The target is a NUDIX family hydrolase from Lactobacillaceae: MFIQSDTAKGKILSSTTSYTGHIFKVTSNQVQTPDGLTVQRDLIEHAPAVALLAITDDDQVLVNREYRIGINAEAYALPAGLINAGETPLQAAKRELEEETGYLAQSLTPLCAVRSSEGMTDEVVHLFLASVDRDKHVAKHFDQDEFVTSKFVPLNEVLEAVKNGRIASAQSVSAISYYMAFVR

The starting design is a 66-residue minibinder: MLTYEEVLEIAAADPDSPYARVLRALEADGVEEPRDLSVFTEEDLATPDGFDLVQRSVVDHRRRQQ

A model of the two together, with the target as the first chain:
């Protein structure tokens, strides 16, 4: 079978840091490929992340609206955030859902893990299905006029947004599509 | 990540292990052969909150399967 569980590895021969930012670092690498070529490749080194398809029993999905530098505009996307040092992906998913939306996960199931763009970054995003209840949230979220960026959106409206490109974040599209194809 | 069979081996070897404890809890919930338990680690099960969350997640997954 062509698709195997293991693949040939390259070898990093040397590495230098070209840039260190708040969120990621860039290295310039000399690499020996599995077929023996020596090439130079830049890598964006990025912490792993989680993203959450958070859904109620009646098919309402939490969707964030948030400014994203990559488009210099607000984007609609699923809640997401970095995995902190010492956290499992499950622990990070629970924490990020609460921090970003105020809602408490009633259940969390791993969907899959995706690579954002492995030609340039090592970022992995762990995708979760979260069950949530409109009535089970942190008190601060409920009691305060905060800058609310999260809303419940009917699943059929979310699907239409994916189809027409209004939800276009790779991890959001991946989680929604995976859910619809393999879980629902 | 472990296979479900490896989870069963760990549980059989130590009845006090997190896997043994959650398997008993799931049996009490009426869940047969919770194969999706293997996607969770013993670290996920290490705290009472984590244990409860994993148990709920496995039960919820079975409800979606019908």
């Amino acid at each position: 079978m062509f698709i195997q569980s293991d693949t040939a590895k390259g070898k990093i021969l040397s590495s230098t840091t070209s840039y260190t930012g708040h969120i990621f670092k860039v290295t310039s690498n000399q690499v020996q490929t599995p077929d023996g070529l020596t090439v130079q490749r830049d890598l964006i080194e990025h912490a792993p992340a989680v993203a959450l398809l958070a859904i109620t029993d009646d098919d309402q999905v939490l969707v964030n609206r948030e400014y994203r530098i990559g488009i210099n505009a607000e984007a609609y996307a699923l809640p997401a955030g970095l995995i902190n040092a010492g956290e499992t992906p499950l622990q990070a998913a629970k924490r990020e859902l609460e921090e970003e939306t105020g809602y408490l996960a009633q259940s969390l199931t791993p969907l899959c893990a995706v690579r954002s763009s492995e030609g340039m970054t090592d970022e992995v995003v762990h995708l979760f299905l979260a069950s949530v209840d409109r009535d089970k949230h942190v008190a601060k979220h409920f009691d305060q006029d905060e800058f609310v960026t999260s809303k419940f959106v009917p699943l059929n409206e979310v699907l239409e947004a994916v189809k027409n490109g209004r939800i276009a974040s790779a991890q959001s599209v991946s989680a929604i599509s995976y859910y619809m194809a393999f879980v629902r | 990540m472990l296979t479900y069979e490896e989870v069963l081996e760990i549980a059989a070897a130590d009845p006090d292990s997190p896997y043994a404890r959650v398997l008993r809890a799931l049996e009490a919930d009426g869940v047969e052969e919770p194969r999706d338990l293997s996607v969770f680690t013993e670290e996920d099960l290490a705290t009472p909150d984590g244990f409860d969350l994993v148990q709920r997640s496995v039960v919820d997954h079975r409800r979606r399967q019908q």

The site joins a target helix bearing L90 and K94 to a strand running from Q106 to P110, with T88 on an adjoining loop. The binder lays its last helix against the strand, while its residues 39 to 44 reach P110, L90 and T88.

All structures and effects here are computed predictions, not measurements. Each design is compared with its parent, the best sequence so far. Changed residues always belong to the binder, and their contact partners to the target.

## Design 1

The changes are E to Y at position 43 and V to N at position 54. E43 rests against T88, and V54 grazes L90. The predicted binding outlook is strongly negative. No reliable pose emerges, and either change could be responsible.

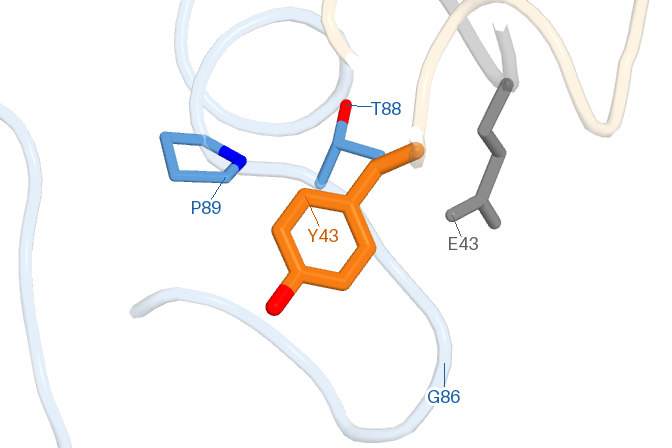
Y43 (orange) replaces E43 (gray) on the parent's pose, near target G86, T88 and P89 (blue). The close-ups each come from a single predicted structure, whose polar contacts are dashed; the description keeps to bonds found in a majority of the models.

## Design 2

E to Q at position 43, beside T88, accompanies S to I at position 57. S57 touches S107 and hydrogen-bonds to the L108 backbone. This variant's predicted affinity sinks far below the parent's. Its placement is uncertain, plausibly because isoleucine has no hydroxyl to offer the strand.

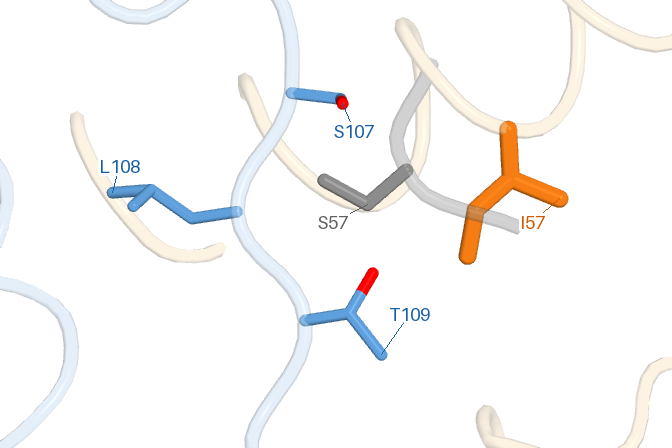
S to I at position 57, laid onto the parent's pose beside target S107, L108 and T109.

## Design 3

F to Y at position 40 is paired with R to W at position 62. F40 lies against L90 and P110, while R62 has no lasting contact. Swapped into the parent, the changes are predicted to boost binding, and both are kept.

Y40 preserves the ring's packing and adds a hydrogen bond to the L108 backbone, and binder L53 now also meets L108. Since W62 finds no steady partner, the tyrosine hydroxyl probably explains the gain.

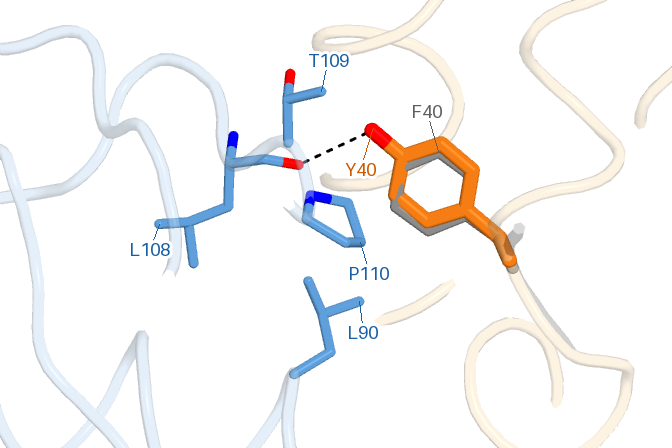
F to Y at position 40, among target L90, L108, T109 and P110.

## Design 4

Here D to Y at position 44 joins S to V at position 57. D44 hydrogen-bonds to T88 and touches L90; S57 bonds to the L108 backbone. Once both changes are in, affinity is expected to be much lower. No dependable complex forms, perhaps because two small hydrogen-bonding groups are replaced together.

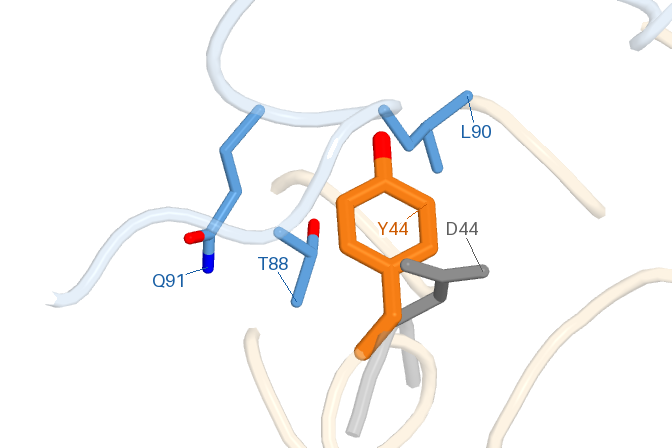
D to Y at position 44, on the parent's pose near target T88, L90 and Q91.

## Design 5

S to L at position 57 and D to Q at position 60 replace the hydrogen-bond partners of L108 and S107, respectively. The computed outlook for binding is very poor. The binder has no clear position, suggesting that longer side chains fit badly this close to the strand.

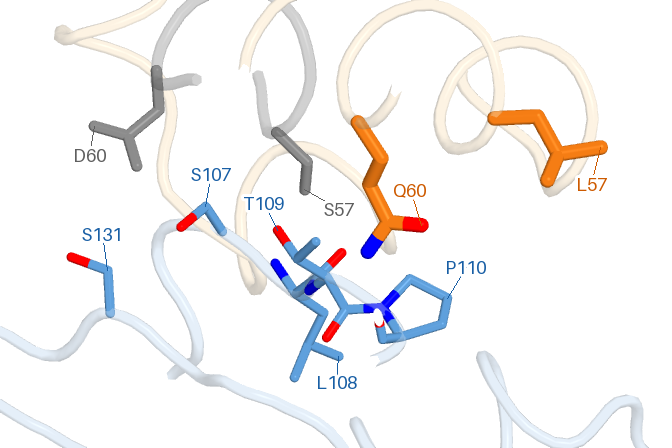
S to L at position 57 and D to Q at position 60, on the parent's pose along target S107 to P110 and S131.

## Design 6

This design combines D to S at position 44 with D to E at position 49. D44 engages T88 and L90, whereas D49 has no regular partner. Modelled affinity falls well below the parent's, with no trustworthy pose. Serine may be too short, or lack the charge, to hold T88 as aspartate does.

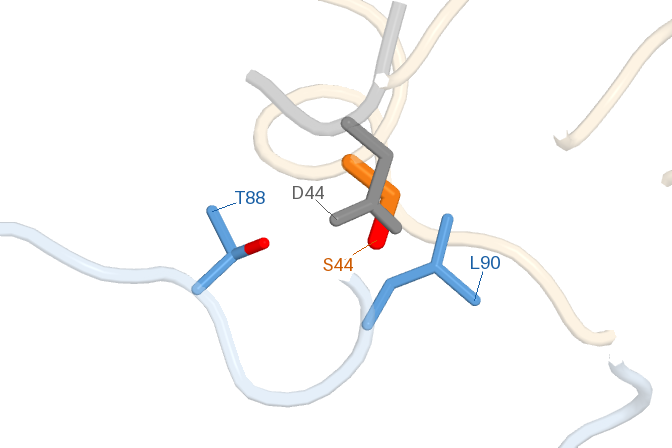
D to S at position 44, near target T88 and L90.

## Design 7

Y to E at position 40 comes with T to Y at position 47. Y40 contacts L90, L108 and P110; T47 only brushes Q91. In the parent, the pair is predicted to impair binding severely. The pose is unresolved, but a carboxylate is probably a poor substitute for a ring against leucine and proline.

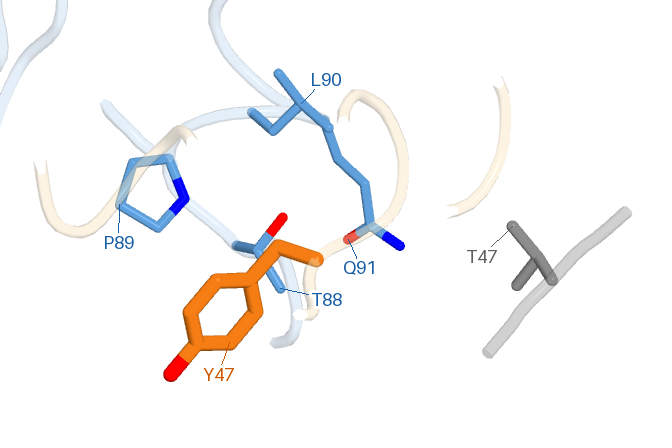
T to Y at position 47, on the parent's pose beside target T88 to Q91.

## Design 8

The changes are V to Q at position 39 and E to A at position 43, where the old residues touch P110 and T88, respectively. With these in place, predicted affinity is higher, and both carry forward.

Q39 still meets P110, while A43 just skims T88 and Q91. The contacts do not explain the gain, though they suggest that glutamate's packing is dispensable.

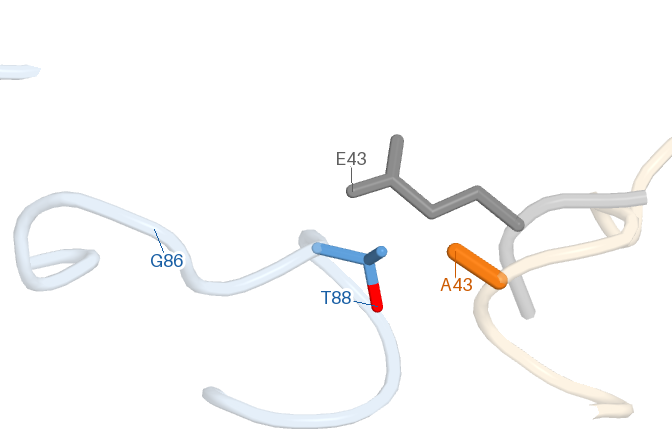
E to A at position 43, near target G86 and T88.

## Design 9

D to I at position 36 accompanies H to L at position 61. D36 has no persistent contact, and H61 grazes T109. The modelled binding outlook is positive, and this design becomes the parent.

Both new side chains settle against T109, whose methyl group plausibly suits nonpolar neighbours. Binder D60 and R64 gain hydrogen bonds to S131, while L53 leaves K94. Neither change can be credited alone.

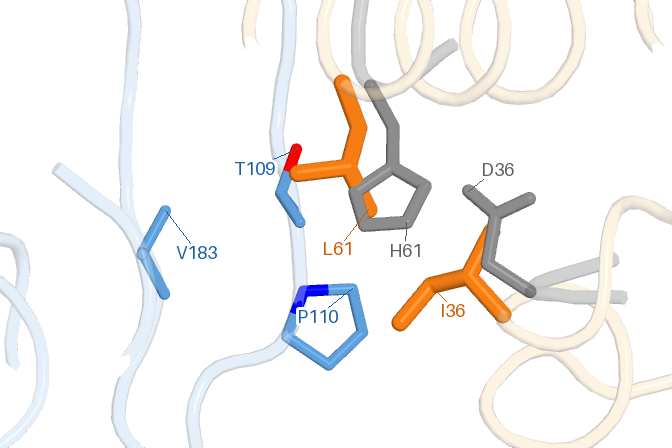
H to L at position 61 and D to I at position 36, with target T109, P110 and V183.

## Design 10

Y to E at position 40 and S to A at position 57 replace both residues that hydrogen-bond to the L108 backbone. The variant's expected affinity drops far below the parent's. No convincing pose remains, probably reflecting the loss of both hydroxyls and the ring.

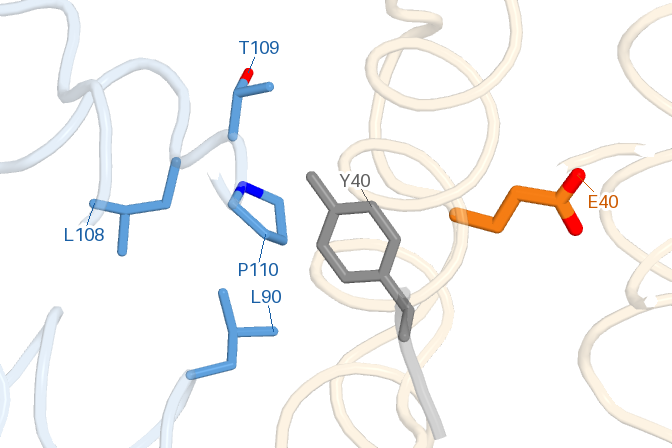
Y to E at position 40, on the parent's pose among target L90, L108, T109 and P110.

## Design 11

S to D at position 57 is paired with D to N at position 60. S57 bonds to L108, and D60 to S107 and S131. Introduced into the parent, these changes sharply weaken computed binding. The binder cannot be placed reliably. Aspartate at 57 may be at fault, since it normally cannot donate a side-chain hydrogen bond as serine can.

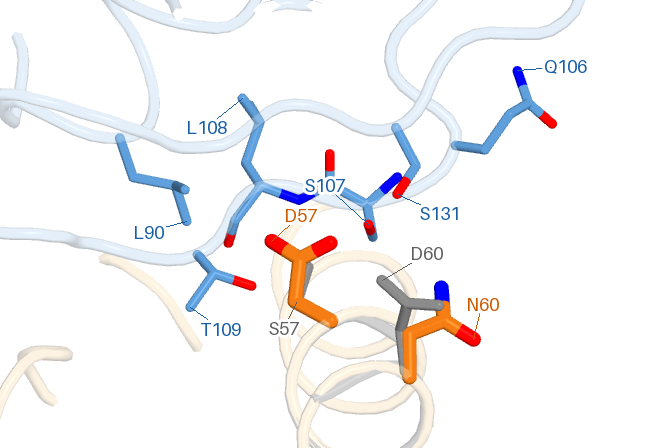
S to D at position 57 and D to N at position 60, on the parent's pose near target S107, L108 and S131.

## Design 12

Here Y to W at position 40 joins L to A at position 61. Y40 meets L90, L108 and P110, and L61 leans on T109. Once both are made, affinity is predicted to be lower.

W40 keeps the packing and backbone bond and also reaches T109. However, A61 scarcely meets T109, I36 loses it, and S57 no longer nestles against L108. Looser packing along the strand is a likely cause, arising from either change.

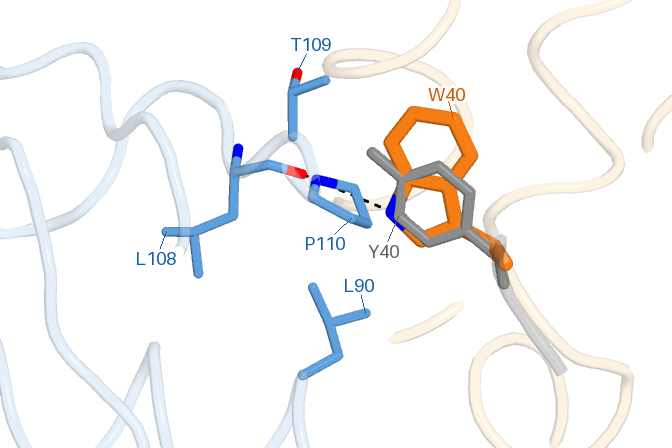
Y to W at position 40, among target L90, L108, T109 and P110.

## Design 13

The changes are Q to M at position 39 and D to L at position 44. Q39 touches P110; D44 bonds to T88 and rests on L90. The predicted outlook is strongly unfavorable, with no settled pose. Leucine's inability to hydrogen-bond to T88 is a plausible reason.

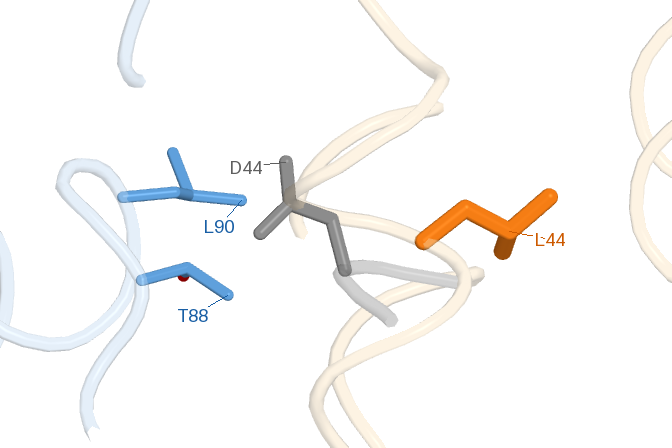
D to L at position 44, on the parent's pose near target T88 and L90.

## Design 14

Q to L at position 39 and Y to D at position 40 alter two neighbours of P110, with Y40 also contacting L90 and L108. Computed affinity sinks far beneath the parent's. No reliable arrangement appears; as with glutamate, a charge at 40 probably suits this nonpolar patch badly.

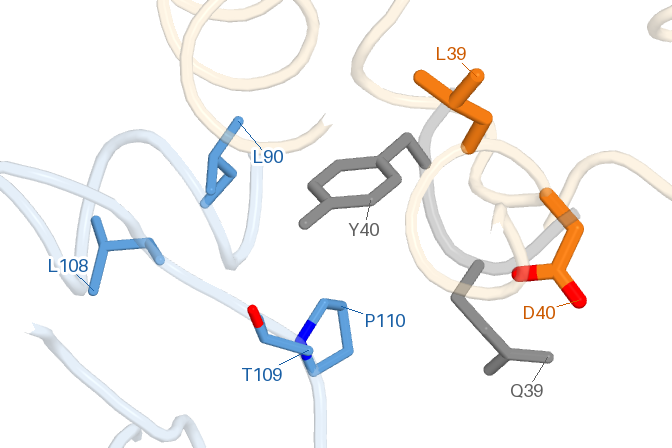
Y to D at position 40 and Q to L at position 39, on the parent's pose by target L90, L108 and P110.

## Design 15

A to L at position 43 comes with D to Y at position 44. A43 lightly touches T88 and Q91, while D44 bonds to T88. Placed in the parent, the pair is expected to impair binding greatly. The pose is uncertain, but losing aspartate's bond may matter, as may the added bulk.

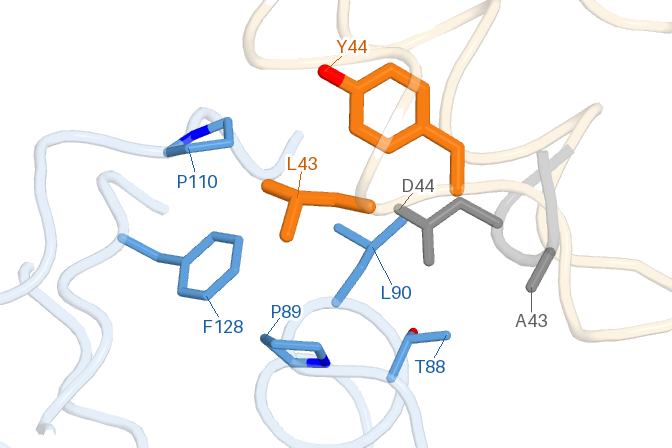
D to Y at position 44 and A to L at position 43, on the parent's pose near target T88, P89 and L90.

## Design 16

This design combines D to N at position 44 with D to L at position 60. D44 hydrogen-bonds to T88, and D60 to S107 and S131. With both in the sequence, modelled affinity is much lower.

N44 still touches L90 and L60 touches S107, but the aspartates' hydrogen bonds vanish. Binder R64 trades S131 for a hydrogen bond to Y179 and a salt bridge with target D59, near the like-charged R184. Packing apparently cannot replace the lost bonds.

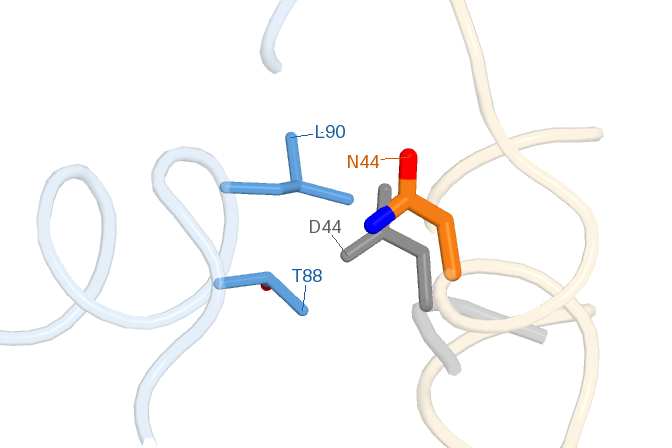
D to N at position 44, near target T88 and L90.

## Design 17

L to D at position 53 accompanies R to L at position 56. L53 sits against L90 and S107, and R56 hydrogen-bonds to the Q106 backbone. The computed binding outlook is strongly negative, without a credible pose. Burying a charge beside L90 and removing a hydrogen-bond donor could each contribute.

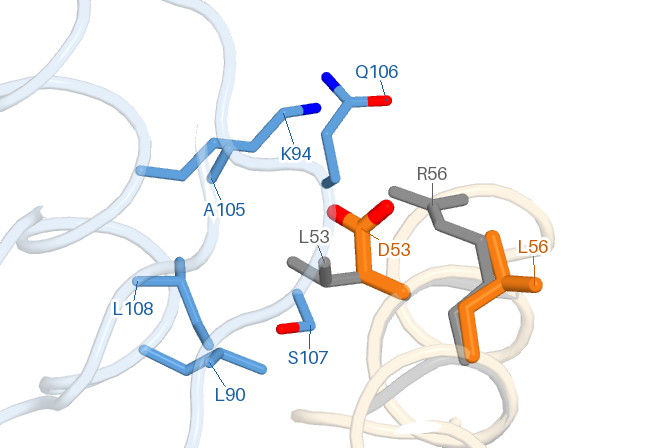
L to D at position 53 and R to L at position 56, on the parent's pose near target L90, Q106 and S107.

## What the predictions favor

Design 9 ranks best, with predicted binding far better than the starting design's. It carries I36, Q39, Y40, A43, L61 and W62: MLTYEEVLEIAAADPDSPYARVLRALEADGVEEPRILSQYTEADLATPDGFDLVQRSVVDLWRRQQ

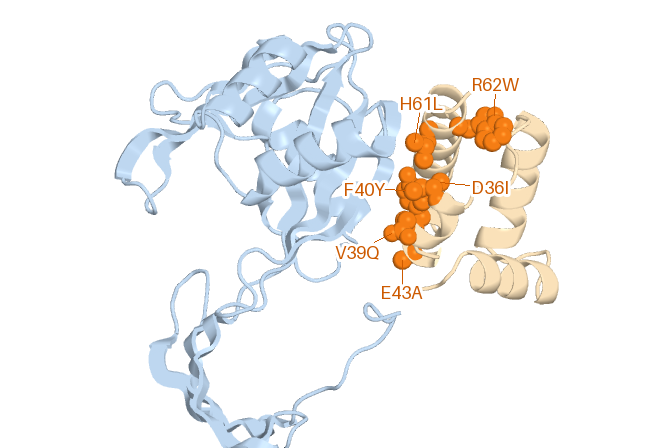
The final complex, with the target pale blue, the binder pale orange and side chains that differ from the start as orange spheres.

The predictions favor a binder that hydrogen-bonds to the target strand's backbone: an aromatic donor at 40, preferably tyrosine, and a small serine at 57 for L108, with arginine at 56 for Q106. Aspartates flank this centre, at 44 for T88 and at 60 for S107 and S131. Nonpolar side chains are favored at 53, which shares L90 with the Y40 ring, and at 36 and 61 around T109. Binder Q39 helps cover P110, and R64 meets L129 and S131.

Because the changes come in pairs, each preference is an inference. The recurring patterns argue against an acid at 40 and against replacing D44, S57 or D60. Added nonpolar bulk fares best around target T109, where it displaces no hydrogen bond to the target.